# Fitting a nanobody to an Sm domain

How can a binder cover hydrophobic side chains while satisfying the polar backbone that runs between them? Burying carbon is generally favorable, but a buried backbone group needs a hydrogen-bond partner in place of water. The strands and loops of our target, an Sm domain-containing protein from the Asgard group, pose this problem.

Target sequence: MNYQMAAYNSQPINRLRKAHNNFIGIKLKDNREYRGYLDAQDQHMNIVLRNAMEFYKGEKIAAYGKVFIRGNNIVWIQIDLTAEK

Starting nanobody: EVQLVESGGRLVRTGGSLRLSCAASGRTYGIVIAGWFRQAPGKEREVVAAIWWDDGDTWHADFVKGRFTISRDNAKNTVYLQMNSLKPEDTAVYYCAATFFDLVLGELYNYWGQGTQVTVSS

Folding the sequences together gives this model.
Amino acid sequence: MNYQMAAYNSQPINRLRKAHNNFIGIKLKDNREYRGYLDAQDQHMNIVLRNAMEFYKGEKIAAYGKVFIRGNNIVWIQIDLTAEK
Amino acid sequence: EVQLVESGGRLVRTGGSLRLSCAASGRTYGIVIAGWFRQAPGKEREVVAAIWWDDGDTWHADFVKGRFTISRDNAKNTVYLQMNSLKPEDTAVYYCAATFFDLVLGELYNYWGQGTQVTVSS
């Protein structure tokens, strides 16, 4: 299959994004996700979230006042989220 | 302060192999996690693989397990995605991304590359 090359006008996306009001998302190795407000972290990415929501397969399944997440369970930290509820 | 540039995307046949590279430049000493994401036409961006910057621990999504391997060259500040046994459904724009922790401000940031197209033909 031959494509014409995609448009060459791609823009650099080397951009710094700060977490909006410290609201972040955390994907874990077991595919659970937490979204909440960053309360504390250390250099090993052990993280405390407050007002956290737990998601599995895209669906909210629980809410917590605070949750502690060990850094070695983290797959990704998403910082460009907007808190919706 | 950090720039990520992907390379290596191209057209390959089903069953083929391809190695993507992501060169990190600038002040890279604050990177905590680096990863690869992909976005196929009409689909949401999804995480493919991730690697911890300090200890090299890796993670791969189930849909690529056994076929793709994330790795890192410490000397070159470069992250790789080795892609084997490619399938048409792997066709997507692949993005390199990193999470940066600024120790002075105590803040987290994401950095994204601009993407590299991988196309897998039958």
């Amino acid at each position: 299959m031959n494509y014409q090359m995609a448009a060459y006008n791609s823009q650099p996306i080397n951009r710094l994004r700060k977490a909006h009001n410290n609201f972040i998302g955390i994907k874990l190795k077991d595919n659970r996700e937490y979204r909440g407000y960053l309360d504390a972290q250390d250099q090993h990415m052990n993280i405390v979230l407050r007002n956290a929501m737990e998601f599995y397969k895209g669906e909210k399944i629980a809410a917590y006042g605070k949750v502690f997440i060990r850094g070695n369970n983290i797959v990704w930290i998403q910082i460009d989220l907007t808190a919706e509820k | 302060e950090v720039q990520l540039v992907e390379s290596g995307g191209r057209l390959v046949r089903t069953g083929g192999s391809l190695r993507l590279s992501c060169a990190a430049s600038g002040r890279t000493y604050g990177i905590v996690i680096a990863g690869w994401f992909r976005q196929a036409p009409g689909k949401e961006r999804e995480v493919v693989a991730a690697i911890w910057w300090d200890d090299g621990d890796t993670w791969h999504a189930d849909f690529v397990k056994g076929r793709f391997t994330i790795s890192r060259d410490n000397a070159k500040n470069t992250v790789y995605l080795q892609m084997n046994s490619l399938k048409p459904e792997d066709t997507a724009v692949y993005y390199c991304a990193a999470t940066f922790f600024d120790l002075v401000l105590g803040e987290l940031y994401n950095y994204w590359g601009q993407g590299t197209q991988v196309t897998v033909s039958s």

Every structure here is predicted, and every effect on binding comes from a calculation rather than an experiment. Numbering is sequential along each chain, not by an antibody scheme, and residues belong to the binder unless assigned to the target.

At the start, Ile33, Phe37, Ala97, Asn110 and Trp112 gather around target Trp76, while Asp57 forms a salt bridge with target Lys29. Each trial modifies the baseline, the best design so far.

## Trial 1: W52K and Y109L

Trp52 in CDR2 lies against target Lys29, Gly71 and Asn72, and Tyr109 in CDR3 against target Arg17. With lysine and leucine in their places, the modelled interaction gets much stronger, and this design becomes the baseline.

Lys52 hydrogen-bonds to the backbone of target Gly71 and Ile74, while Leu109 only grazes target Ile79. The binder shifts, letting Thr99 bond to the backbone of target Ile77. The new bonds may explain the gain, but neither replacement can be credited alone.

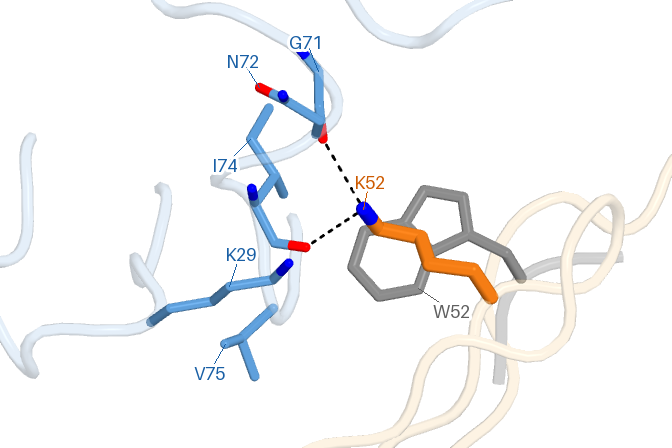
W52K beside target Lys29, Gly71 and Ile74, with the old side chain gray, the new one orange and target residues blue. Only one of the repeated predictions is pictured each time, with dashes for its possible hydrogen bonds; the discussion ignores those that don't recur across predictions.

## Trial 2: T99L

Leucine replaces Thr99 in CDR3, which touches target Ile77 and bonds to its backbone. The modelled interaction strengthens, so Leu99 is kept.

Leucine rests on target Trp76 and Ile77. The added hydrophobic contact probably outweighs the loss of both threonine's bond and the one from Lys52 to target Ile74.

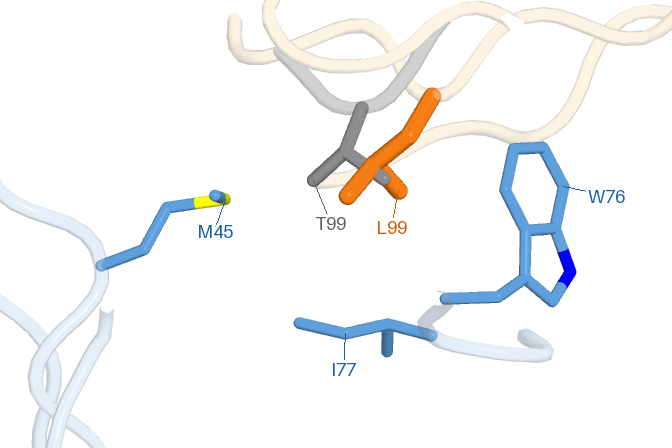
T99L with target Met45, Trp76 and Ile77.

## Trial 3: F101W and N110G

In CDR3, Phe101 touches target Gln41. Asn110 lies against target Trp76 and Ile79, hydrogen-bonding to target Gln78 and the backbone of Ile77 and Ile79. Replacing them with tryptophan and glycine weakens the modelled interaction, and the baseline stands.

Trp101 spreads over target Gln41, Asp42 and Gln43, while Gly110 pairs its backbone with that of target Asn14 in a shifted pose. Losing asparagine's bonds is a plausible cause, though the replacements are not separated.

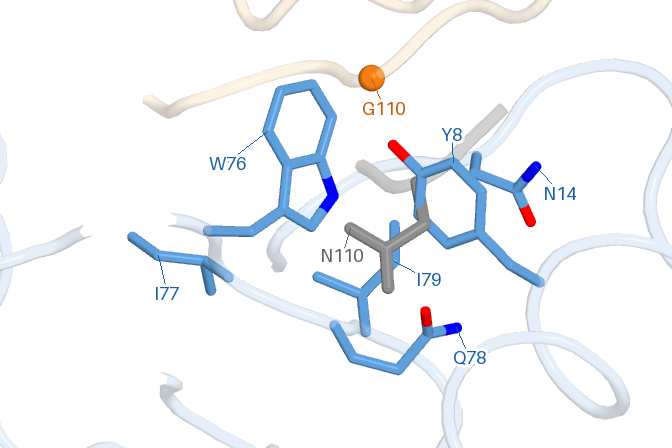
N110G with target Asn14 and Trp76 through Ile79.

## Trial 4: N110Q

Asn110, bonded along target Ile77 to Ile79, becomes glutamine, one methylene longer. The modelled interaction gets much weaker, and asparagine stays.

Gln110 still touches target Trp76 and Ile79, but the bonds to that strand disappear, and its backbone pairs with target Arg17 instead. The amide apparently needs asparagine's shorter reach.

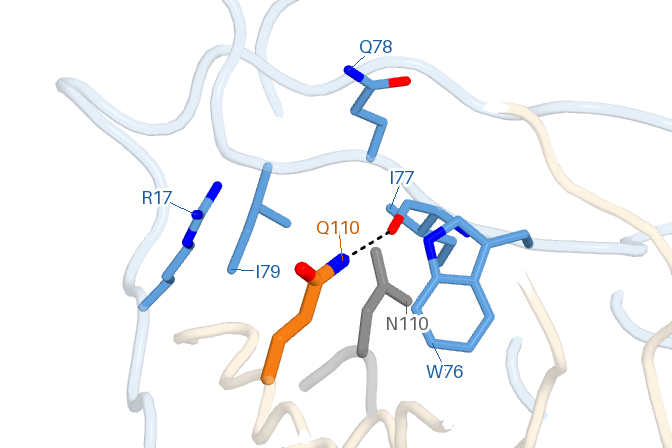
N110Q with target Arg17 and Trp76 through Ile79.

## Trial 5: L108K

Leu108 in CDR3 nestles against target Gln41, Ile77 and Ile79. Lysine here makes the modelled interaction far weaker and is dropped.

No reliable pose emerges, so the new contacts are unknown. Placing a charge beside the target's isoleucines is probably costly.

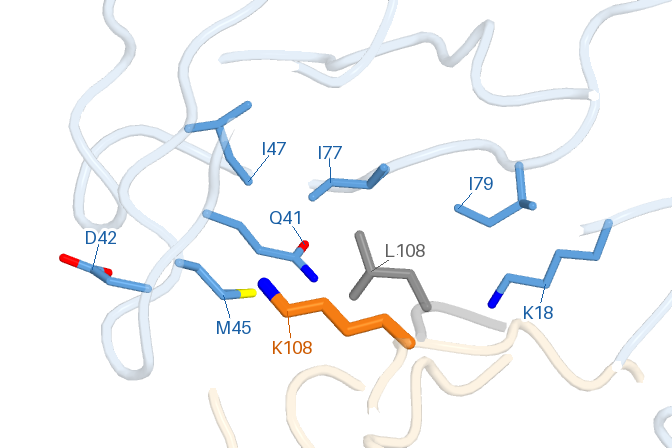
L108K laid onto the baseline pose, with target Gln41, Ile77 and Ile79.

## Trial 6: L99G

Glycine removes the side chain that Leu99 presses against target Trp76 and Ile77. The result is a much weaker modelled interaction, so leucine remains.

Gly99 hardly reaches target Trp76. The binder moves, and Asn110 loses its bond to target Ile77, suggesting that leucine's bulk also steadies neighboring contacts.

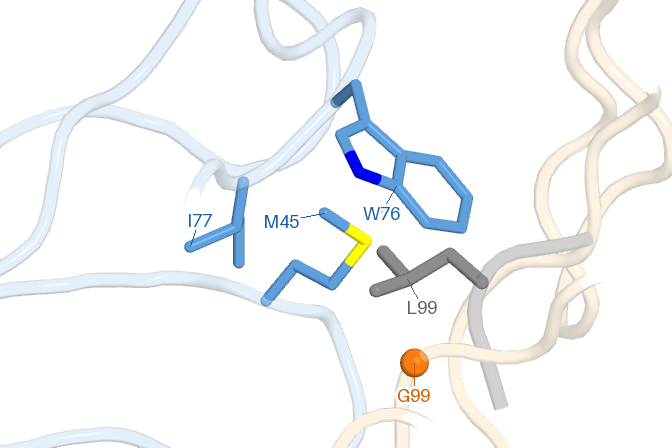
L99G with target Met45, Trp76 and Ile77.

## Trial 7: A50M

Ala50 in CDR2, which just brushes target Val75, becomes methionine. The modelled interaction weakens sharply, and the baseline is retained.

The variant cannot be placed with confidence. There may be no room for a long side chain, since light contact need not imply an empty pocket.

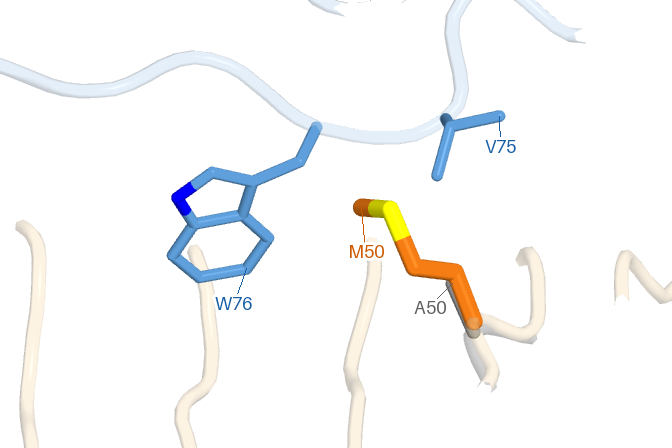
A50M laid onto the baseline pose, with target Val75 and Trp76.

## Trial 8: K52L and A98D

Lys52 touches target Met45 and bonds to the backbone of target Gly71, while Ala98 in CDR3 skims target Trp76. With leucine and aspartate respectively, the modelled interaction is far weaker, and neither is kept.

The pose is uncertain. Leucine's side chain cannot donate a hydrogen bond, and aspartate may bring charge into nonpolar surroundings, so either could be responsible.

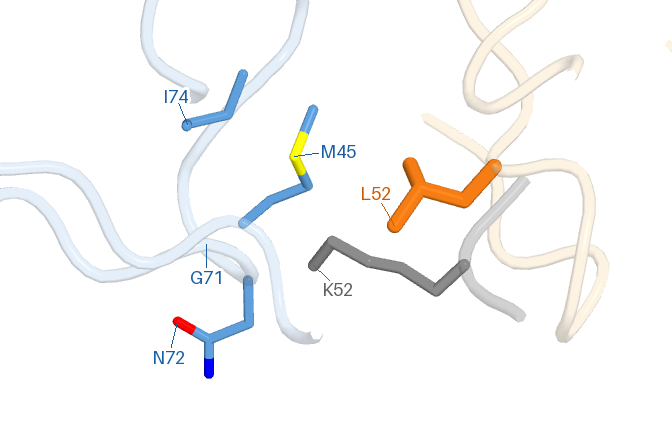
K52L with target Met45, Gly71 and Ile74.

## Trial 9: E107D

Glu107 in CDR3, in marginal contact with target Lys18, is shortened to aspartate. The modelled interaction is essentially unchanged, and glutamate stays.

Despite a shift in pose, Asp107 only grazes target Lys18 and Gln41. Neither acid appears to contribute much.

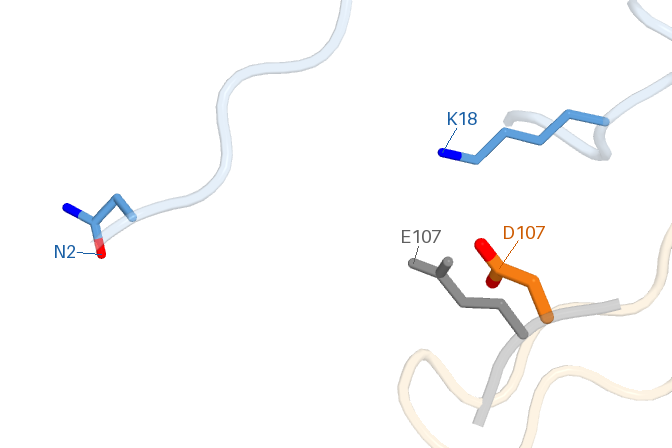
E107D with target Asn2 and Lys18.

## Trial 10: N110L

Leucine, similar in size but nonpolar, replaces Asn110 along target Trp76 to Ile79. A large weakening of the modelled interaction follows, and leucine is discarded.

Leu110 keeps contact with target Trp76 and Ile79 but makes none of the hydrogen bonds. Together with glutamine's result, this suggests that both polarity and length matter.

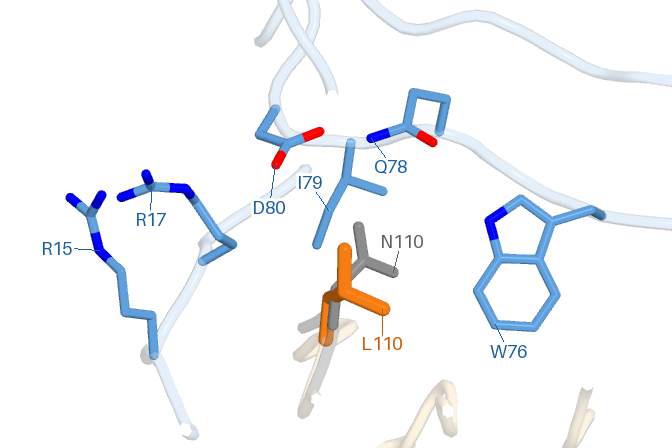
N110L with the old binder laid onto the new pose, near target Trp76, Gln78 and Ile79.

## Trial 11: K52N and L109R

Asparagine replaces Lys52, which contacts target Met45 and Gly71, and arginine replaces Leu109, which brushes target Ile79. The modelled interaction holds about level, leaving the baseline in place.

Asn52 scarcely reaches target Met45 and lacks the backbone bond, Arg109 only skims target Ile79, and Ala50 settles against target Val75. The replacements could be individually neutral or could offset each other.

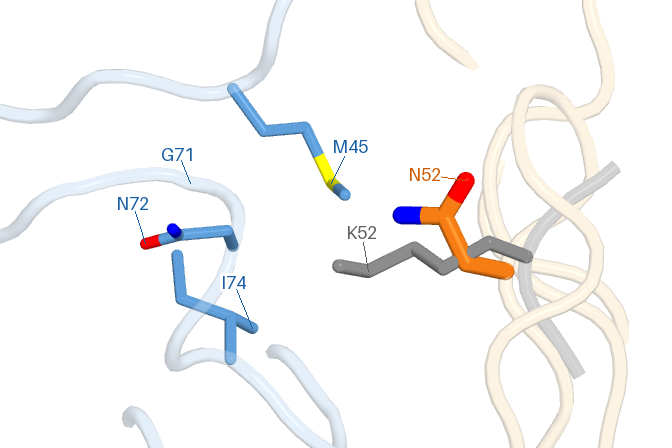
K52N with target Met45, Gly71 and Asn72.

## Trial 12: I33F

Ile33 in CDR1 sits against target Met45 and Trp76. When it becomes phenylalanine, the modelled interaction gets much weaker, so isoleucine remains.

The ring contacts target Ile74, Val75 and Trp76. In the shifted pose, Lys52 loses its bond to target Gly71 and Asn110 leaves target Trp76. The extra bulk probably displaces the binder.

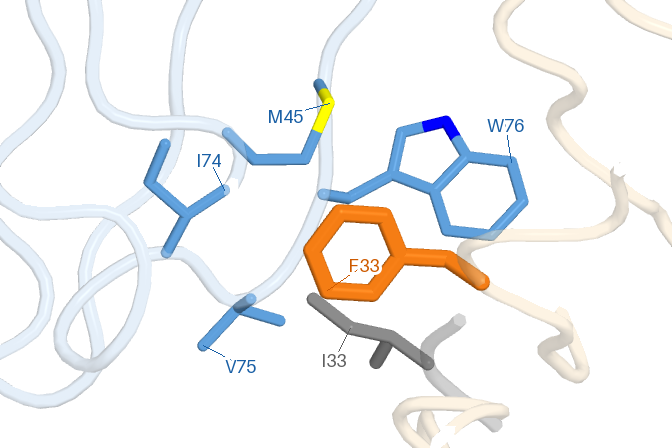
I33F with target Met45 and Ile74 through Trp76.

## Trial 13: K52N

Lys52, touching target Met45 and bonded to target Gly71, now becomes asparagine on its own. The modelled interaction weakens, and lysine is retained.

Asn52 again makes only faint contact with target Met45, likely being too short to reach the backbone. By comparison, Arg109 seems to compensate in trial 11, though its contacts do not show how.

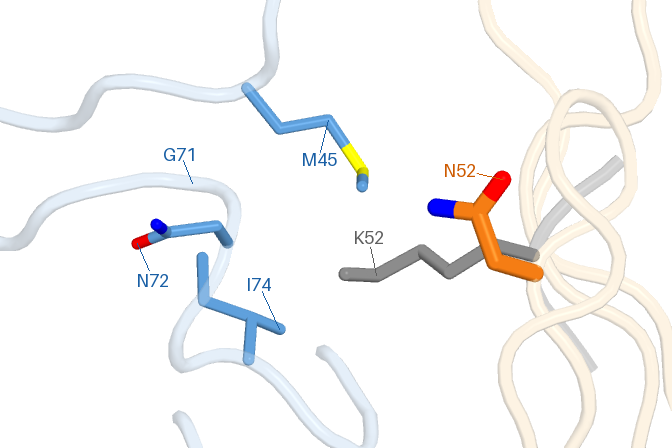
K52N with target Met45, Gly71 and Ile74.

## Trial 14: F101Y

Tyrosine adds a hydroxyl to Phe101, which leans on target Gln41. The modelled interaction stays much the same, as does the choice of baseline.

Tyr101 touches target Gln43 instead, apparently an even trade.

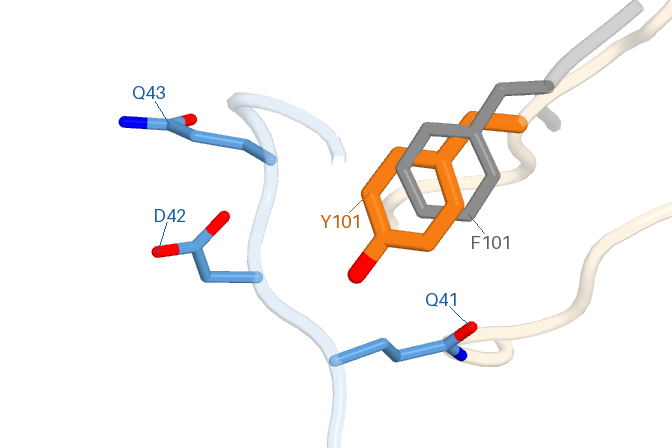
F101Y with target Gln41, Asp42 and Gln43.

## Trial 15: L108Y

Leu108, against target Gln41, Ile77 and Ile79, becomes tyrosine. The modelled interaction gets stronger, and Tyr108 joins the baseline.

Tyrosine lies against target Gln41, Gln43 and Met45 and hydrogen-bonds to the target backbone at Asp42, Gln43 and Met45. A ring with a polar tip seems to suit this turn, covering surface while satisfying backbone groups. The gain comes even though Lys52 loses its bond to target Gly71.

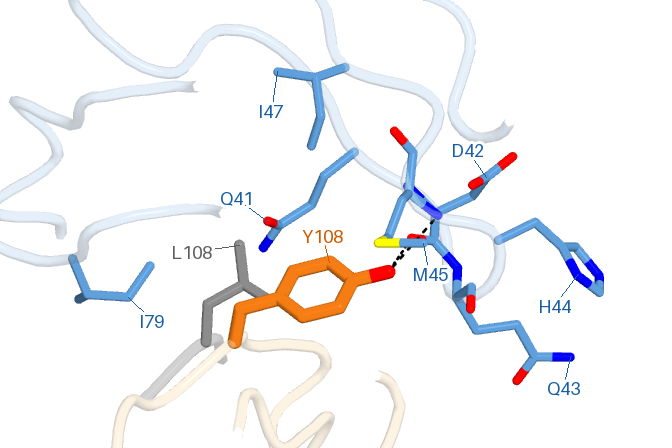
L108Y with target Gln41 through Met45.

## Trial 16: L99K

Leu99 now contacts target Met45, Trp76 and Ile77. Replacing it with lysine greatly weakens the modelled interaction, so leucine stays.

No dependable pose is found. This hydrophobic patch probably cannot repay the cost of stripping water from a charged amine.

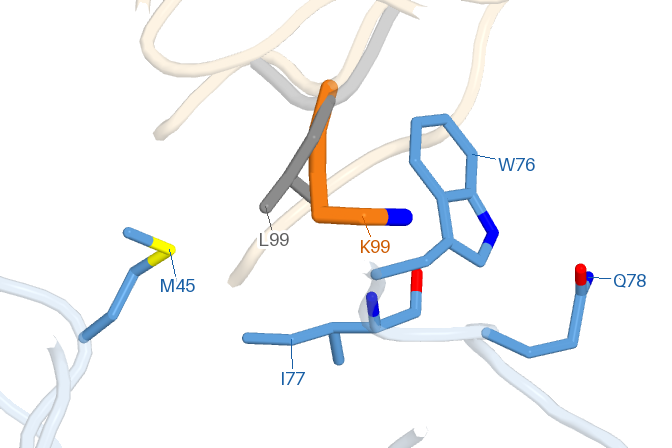
L99K laid onto the baseline pose, with target Met45, Trp76 and Ile77.

## Trial 17: L103N

Leu103 in CDR3, lightly touching target Gln43, becomes asparagine. There is no appreciable change in the modelled interaction, and the replacement is not kept.

Asn103 has no consistent target contact, which suggests a peripheral position.

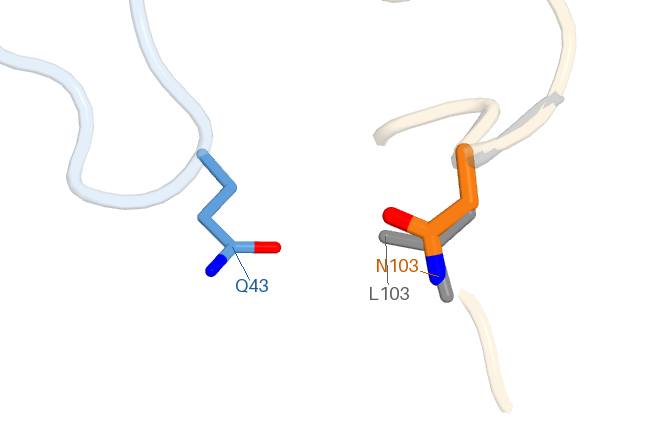
L103N with the old binder laid onto the new pose, near target Gln43.

## Trial 18: A50D and Y108F

Aspartate replaces Ala50, which grazes target Val75, and phenylalanine replaces Tyr108, which bonds to target Asp42, Gln43 and Met45. The modelled interaction becomes far weaker, and both are dropped.

The complex has no trustworthy pose. Aspartate may crowd position 50 or bury a charge, while phenylalanine lacks tyrosine's hydroxyl. This trial cannot divide the loss between them.

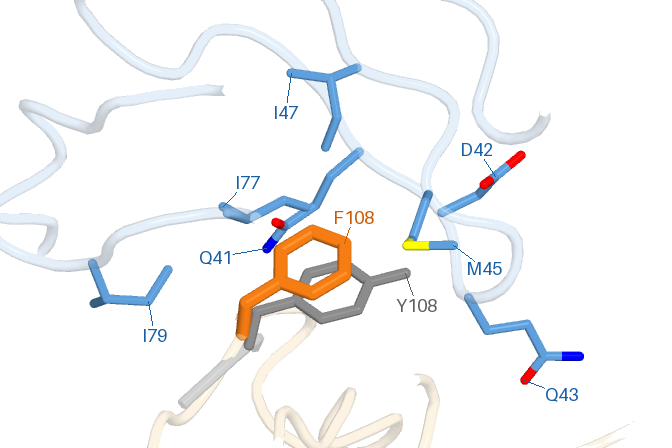
Y108F laid onto the baseline pose, with target Asp42, Gln43 and Met45.

## Trial 19: F101Y

With Tyr108 present, Phe101 rests on target Asp42 and Gln43. Tyrosine again leaves the modelled interaction about equal, and phenylalanine stays.

Tyr101 touches the same residues, so its hydroxyl seems to add little.

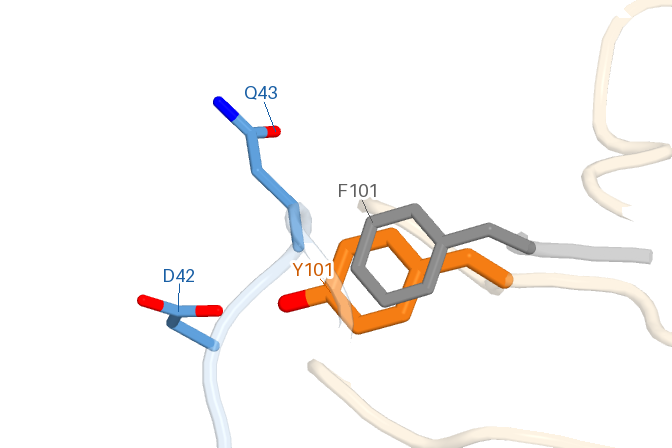
F101Y with target Asp42 and Gln43.

## What this target wants from a binder

The best design comes from trial 15 and carries W52K, T99L, L108Y and Y109L. Its interface is confidently predicted, and its modelled interaction is much stronger than at the start.

Final sequence: EVQLVESGGRLVRTGGSLRLSCAASGRTYGIVIAGWFRQAPGKEREVVAAIKWDDGDTWHADFVKGRFTISRDNAKNTVYLQMNSLKPEDTAVYYCAALFFDLVLGEYLNYWGQGTQVTVSS

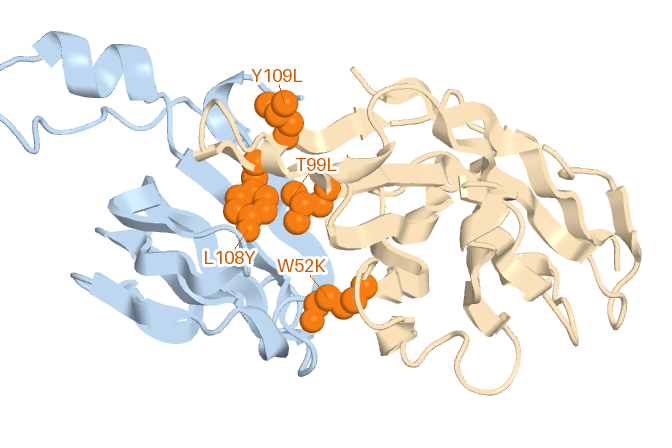
The final complex, with the target pale blue, the binder pale orange and side chains that differ from the start as orange spheres.

The predictions favor closely fitted hydrophobic side chains over target Met45, Trp76 and Ile77, notably Ile33 and Leu99. Beside them, they favor polar groups that reach the target backbone: Asn110 along the strand at target Ile77 to Ile79, and Tyr108 at the turn from target Asp42 to Met45. Lysine is preferred to asparagine at 52 when compared alone, although its backbone bond is absent from the final model and it lies near the like charge of target Lys29. Asp57 and Trp59 also engage that target lysine, but remain untested.

Positions 101, 103 and 107 tolerate the single replacements tried. The predictions argue against extra bulk at 33 or 50, lysine at 99 or 108, removing the side chain at 99, and lengthening or removing the amide at 110.